# Fitting a helical minibinder to a DUF2147 protein

The surface this minibinder covers, on a DUF2147 domain-containing protein from Gammaproteobacteria, is a patchwork of strands, loops and short helical stretches. Hydrophobic side chains share it with lysines, histidines and acidic residues.

Target sequence: MALSFKLLALFFAFGAQAADIAGIWKHADKPAWLNVDLQSSVITVQKHNDVPAAEGLTIIKDLSAAPPIWYGKMYAAEQGGYIPVTLQLKDKQTLIVVAADATEILKLTRP

Starting binder, 71 residues: NEEEEEEEVEEMVERLQGYANAEELEALIDRVRISRRTRRRLRRLLRAARGNPRALARVLLEIIRAQIFDP

Co-folded model of the target and the binder:
């Protein structure tokens, strides 16, 4: 009993630290797929049917978890560099990226 | 830091030089789904970049970002 409870608690705690944003996401409005690579802490373009040259490019870097959200940086040429963004799961199938002013700048769905 | 981030951007630009052709970029700007304001800005950047391969690659980077982040 005590050993089973310990194993259940450890398993439960481990499951609570889910990498919910990892993997392949589909751009909600464009023919594009992005890969959230938590090992490298980046989001890269997996494929963009309208702009094949985009494949492999990093569009968000320095991902870090701060549950229930994630932080990252996005290149913004007009701002002269990388600016902070946040990533939020609206549900298990929807990930949004918002700028500091709370503007939604990217919406992704599970494919 | 700012110097490291500039190097990261220049690496992306260098990689994109193999794809950056002024005529192809003009056609791409005309067909991608972006706002009228963004399309005018990209056309202006392209005109300034003609004849300069590195500047053309920067325009391509801007097109890619617009296709990801600009509805």
């Amino acid at each position: 009993m005590a050993l089973s409870f310990k194993l259940l608690a450890l398993f439960f705690a481990f499951g609570a630290q889910a990498a919910d944003i990892a993997g392949i996401w589909k751009h909600a409005d464009k023919p594009a797929w992005l890969n959230v690579d938590l090992q490298s802490s980046v989001i890269t373009v997996q494929k963009h049917n309208d702009v094949p040259a985009a494949e492999g490019l990093t569009i968000i870097k320095d991902l870090s978890a701060a549950p229930p959200i994630w932080y990252g940086k996005m290149y913004a040429a007009e701002q002269g560099g990388y600016i902070p963004v946040t990533l939020q799961l609206k549900d298990k199938q929807t990930l949004i990226v918002v700028a500091a002013d709370a503007t939604e700048i990217l919406k992704l769905t599970r494919p | 830091n700012e110097e490291e981030e500039e190097e990261e951007v220049e690496e992306m630009v260098e990689r994109l030089q193999g794809y950056a052709n002024a005529e192809e970029l003009e056609a791409l700007i005309d067909r991608v789904r972006i706002s009228r304001r963004t399309r005018r800005r990209l056309r202006r950047l392209l005109r300034a970049a003609r004849g300069n391969p590195r500047a053309l690659a920067r325009v391509l980077l801007e097109i890619i970002r617009a296709q990801i982040f600009d509805p």

All structures and outcomes here are computed, so each verdict reflects a predicted interface and not a measured affinity. Each design is built on and compared with the baseline, the best design so far.

## 1. What does F69V do in helix 4?

Prediction: The design binds much more weakly. Binder F69 rests against target I59, I60, M74, I105 and L106. Valine keeps only I59 and M74 of these, adding A77 as the pose shifts. It is probably too small for this hydrophobic patch.

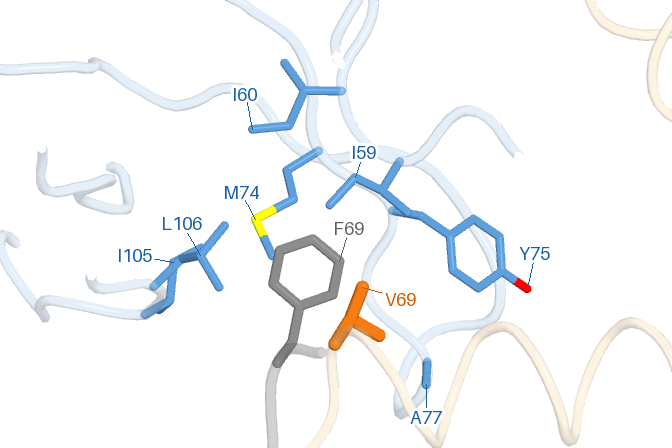
F69V, with the old side chain in gray, the new in orange, and target residues including I59, M74 and L106 in blue. These views use one predicted model apiece and draw its polar contacts as dashes; the text counts only contacts that most of the models share.

## 2. How does R33N/L45E fare?

Prediction: Binding is weaker. At binder loop position 33, asparagine keeps the backbone hydrogen bond to target K30 but loses arginine's bond to the D29 backbone. Position 45, in helix 3, makes no steady target contact either way, though it could still share the blame.

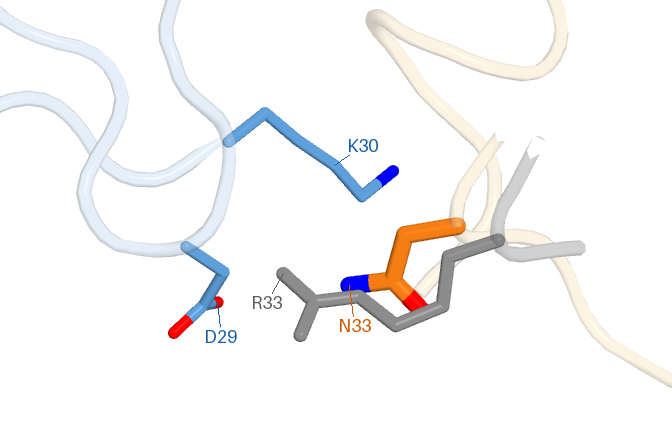
R33N beside target D29 and K30.

## 3. What follows from Q67W?

Prediction: Much weaker binding. In helix 4, tryptophan retains glutamine's contacts with target K30, H48 and V51 and adds P31 and D50. The contacts alone don't explain the drop; the bulky ring may suit this largely polar spot poorly.

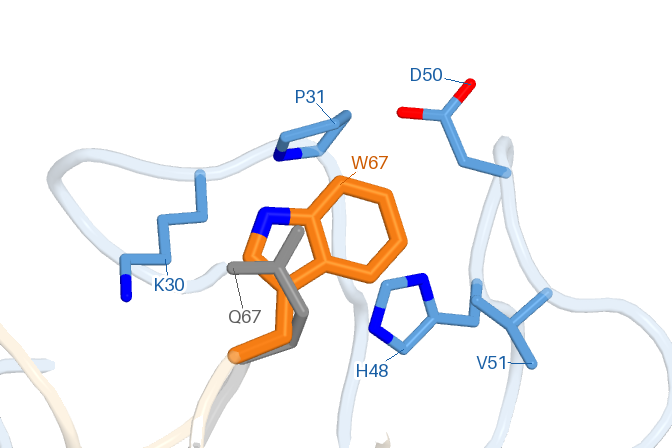
Q67W among target K30, P31, H48, D50 and V51.

## 4. What happens with I64M?

Prediction: The design binds far more weakly. Binder I64, in helix 4, nestles against target V51, A54 and L57. Its branched shape may matter, but the methionine version cannot be placed reliably, leaving its contacts unknown.

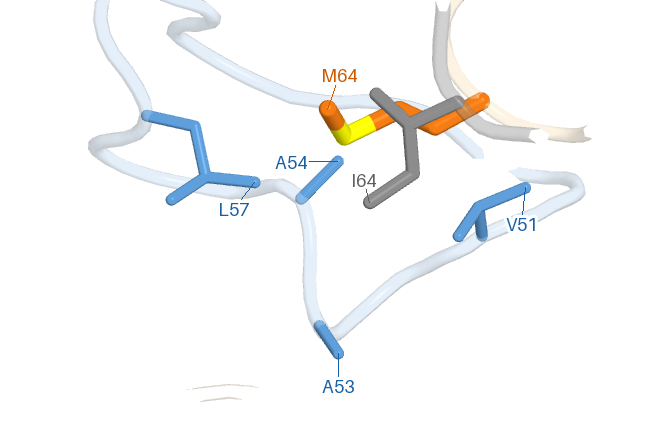
I64M with target V51, A53, A54 and L57.

## 5. How does M12A affect binding?

Prediction: It becomes much weaker. Binder M12, in helix 1, lies against target L57, which alanine hardly reaches. Binder E5 also loses its salt bridge to target K73. Side-chain length at position 12 may help seat this helix.

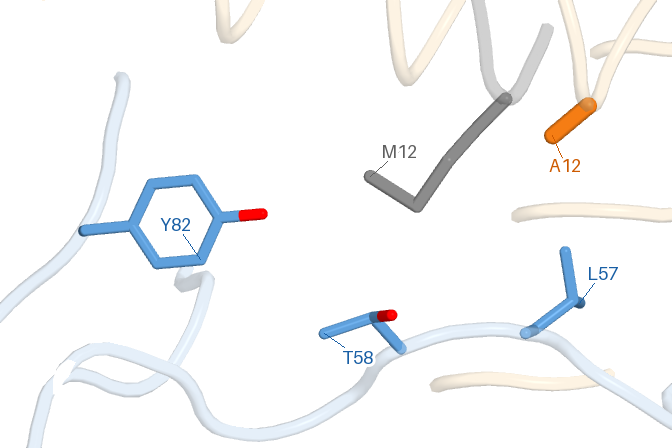
M12A near target L57, T58 and Y82.

## 6. What does E8W do?

Prediction: It weakens binding sharply. In helix 1, tryptophan trades a salt bridge with target K61 for contact with T58, Y75 and Y82. Binder E5 lets go of K61 too, suggesting that the added packing cannot replace the charge pairing.

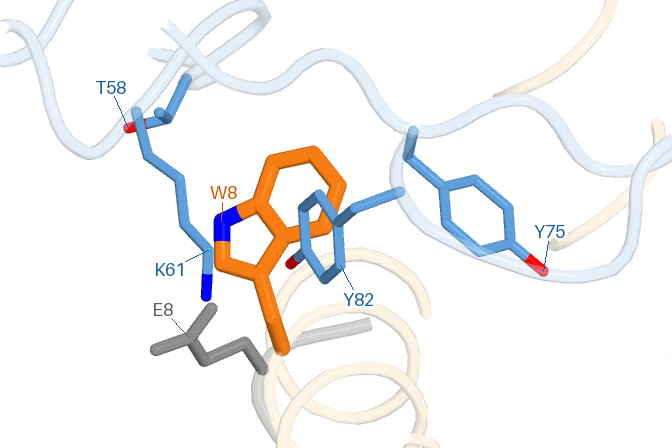
E8W with target T58, K61, Y75 and Y82.

## 7. Where does V9M/L60F lead?

Prediction: To much weaker binding. Binder position 9, in helix 1, still meets target Y75, while F60 in helix 4 firms up marginal contacts with target V51 and A53. However, binder R15 and L16 lose target G56 and A53, respectively. The larger side chains may nudge helix 1 aside.

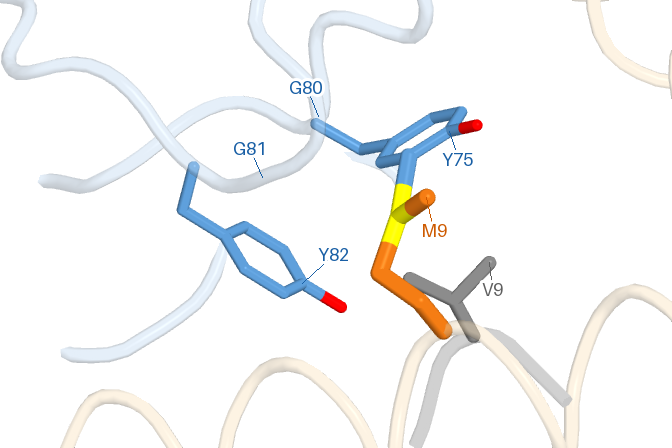
V9M near target Y75 and Y82.

## 8. How does E5D/M12E compare?

Prediction: This pair binds far more weakly. In helix 1, the shorter D5 keeps a salt bridge to target K61 but loses K73. Binder E12 still touches target L57, now setting a charge against a hydrophobic side chain. Either change could be costly.

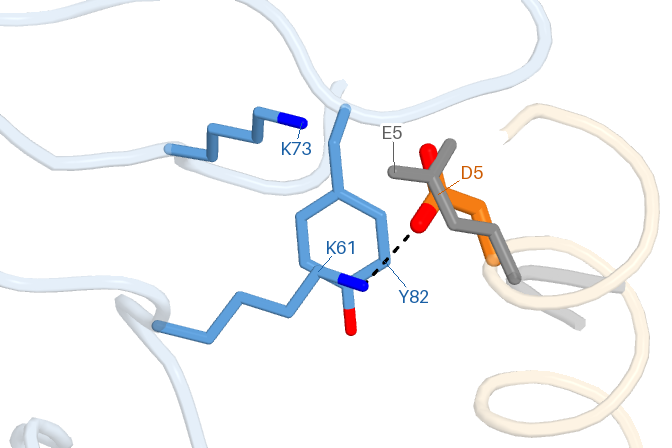
E5D with target K61, K73 and Y82.

## 9. What about Y19M?

Prediction: The design binds more weakly. Both side chains reach target A53 from a binder loop. The cost may be indirect, since binder L16 loses A53 and binder R33 loses its hydrogen bond to target D29.

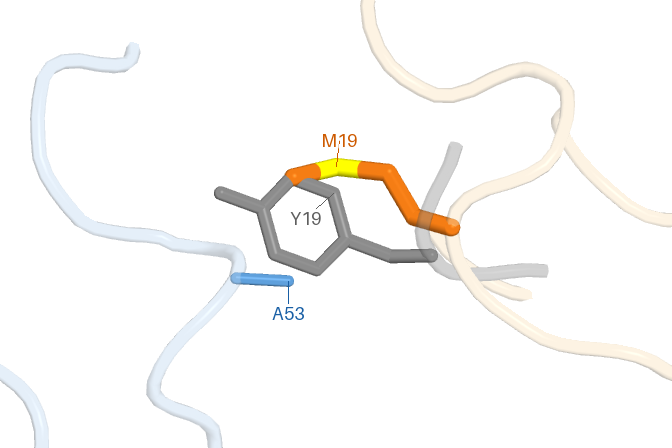
Y19M beside target A53.

## 10. What happens with Q67N?

Prediction: The design binds more tightly. Asparagine preserves the backbone hydrogen bond to target K30 and replaces packing against H48 and V51 with a hydrogen bond to H48. Being one carbon shorter seems to position the amide better. Q67N joins the baseline.

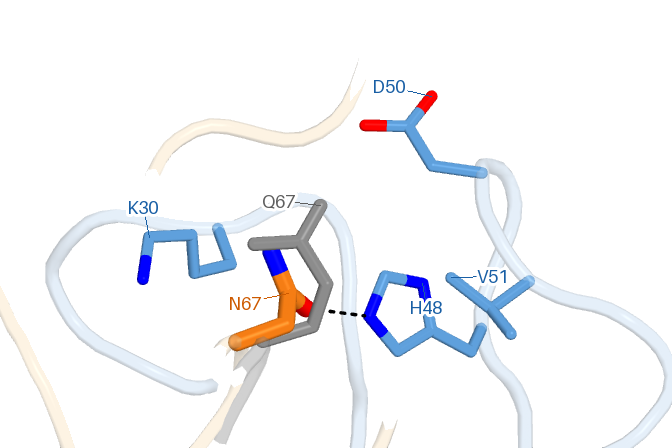
Q67N among target K30, H48, D50 and V51.

## 11. How does R41F fare?

Prediction: Binding is far weaker. Binder R41 extends from helix 3 to form a salt bridge with target E78. Phenylalanine still touches E78 but cannot pair with its charge, which likely explains the loss.

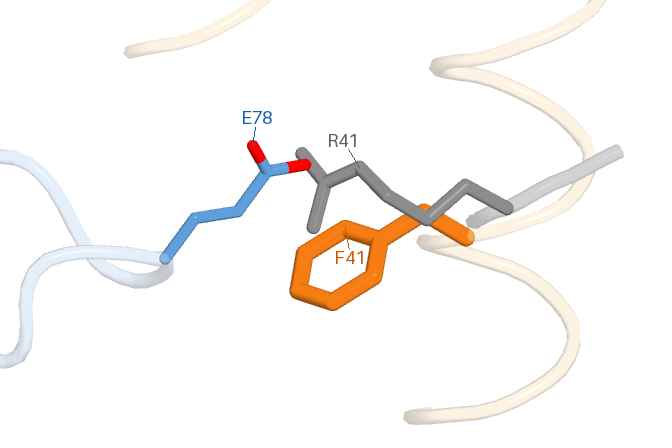
R41F beside target E78.

## 12. What follows from E8K/R15M?

Prediction: Much weaker binding. These helix 1 changes remove a salt bridge to target K61 and a hydrogen bond to the target's E55 backbone. Neither new residue holds a steady contact, and the pose moves. Binder K8 may repel K61, though its effect is not isolated.

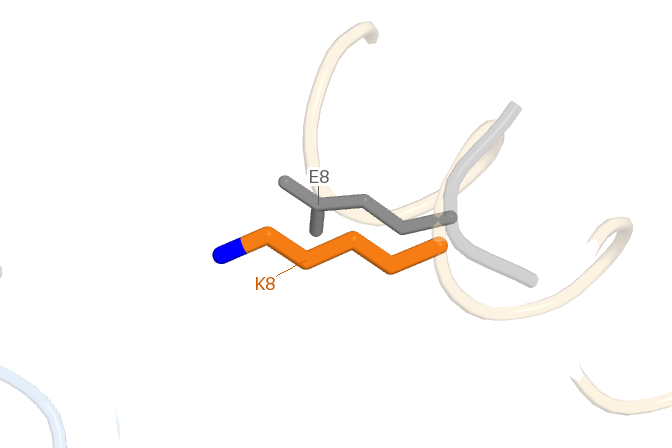
E8K, with the old binder laid onto the new pose and no target residue near enough to draw.

## 13. What does L60A/F69Y do in helix 4?

Prediction: It greatly weakens binding. Binder A60 gives up only a glancing contact with target A53. In a shifted pose, Y69 keeps target M74 but leaves I59, I60, I105 and L106, hydrogen bonding to the Y75 and A76 backbones instead. Its hydroxyl may draw the ring off the hydrophobic patch, although L60A could contribute.

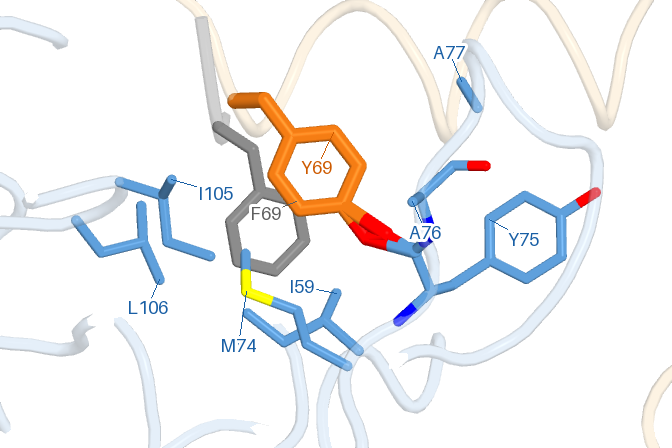
F69Y with target residues including I59, M74, Y75 and A76.

## 14. How does V9N/R65Y compare?

Prediction: It binds much more weakly. Binder N9 hydrogen bonds to target Y75 but loses Y82. In helix 4, Y65 gains target L57 and I59 and bonds to the backbone of T58 instead of Y75. Meanwhile binder F69 loses target I60 and I105, which may outweigh those gains.

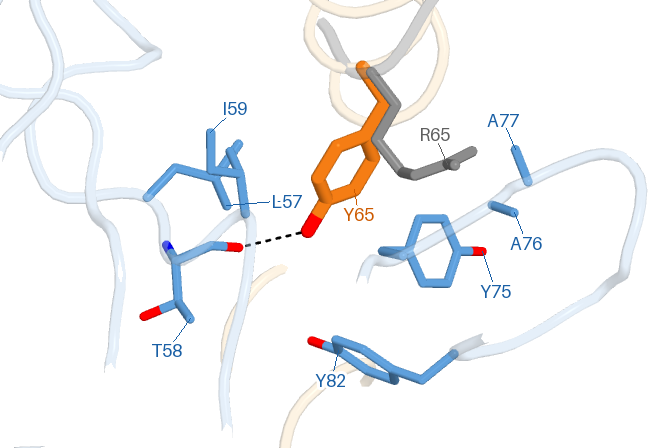
R65Y with target residues including L57, T58, I59 and Y75.

## 15. Where does M12Q/R65M lead?

Prediction: To tighter binding. Binder Q12 stays against target L57 and adds a hydrogen bond to the T58 backbone. Binder M65 gives up target A76 and the bond to Y75's backbone, but lies against I59 and Y75. Both matches make chemical sense, and neither can be credited alone. Both enter the baseline.

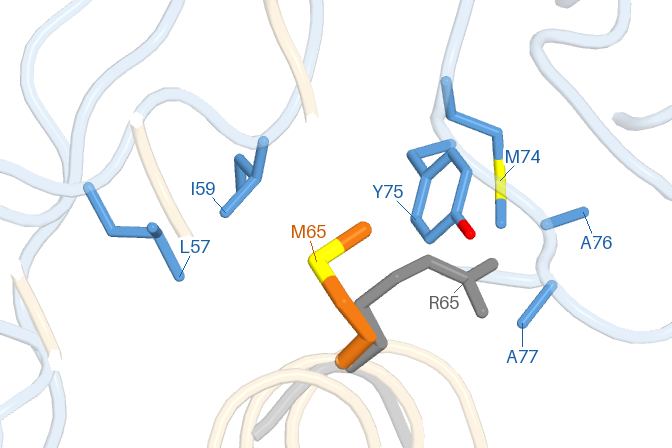
R65M with target residues including I59, M74 and Y75.

## 16. What about R33K?

Prediction: Binding is essentially unchanged. Lysine keeps the binder loop's contact with target K30 but loses the hydrogen bond to the D29 backbone, suggesting that this bond matters little here. The baseline keeps R33.

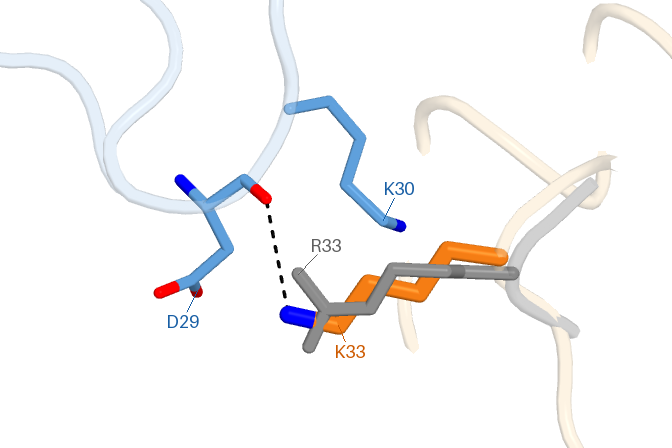
R33K beside target D29 and K30.

## What this target wants

The best design carries M12Q/R65M/Q67N and is predicted to bind more tightly than the start, with a confidently modelled interface.

Final sequence: NEEEEEEEVEEQVERLQGYANAEELEALIDRVRISRRTRRRLRRLLRAARGNPRALARVLLEIIMANIFDP

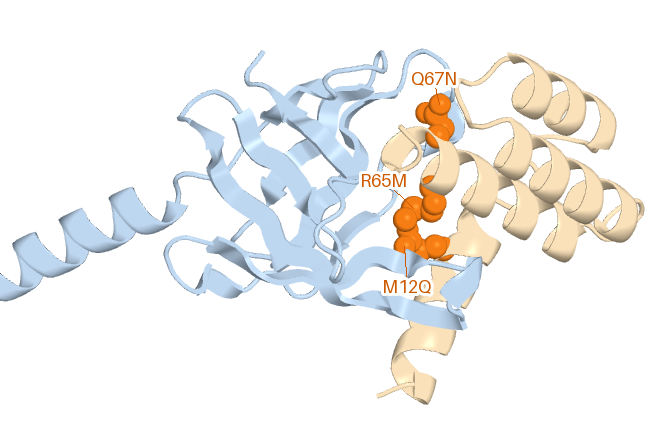
The final complex, with the target in pale blue, the binder in pale orange and the M12Q/R65M/Q67N side chains as orange spheres.

The predictions favor a hydrophobic face on binder helix 4: phenylalanine at 69 for the target patch around I59, M74 and L106, and isoleucine at 64 for target V51, A54 and L57. Binder position 67 does best with a short amide facing target H48. Methionine at 65 and glutamine at 12 are favored together, combining nonpolar packing with a hydrogen bond to the target backbone.

Around that core, the predictions favor complementary charges: binder glutamates at 5 and 8 for target K61 and K73, and arginine at 41 for target E78. They argue against breaking those pairs, shrinking binder positions 12 or 69, or adding aromatic bulk just to touch more surface. Every design that introduces a new aromatic side chain here is predicted to bind much more weakly.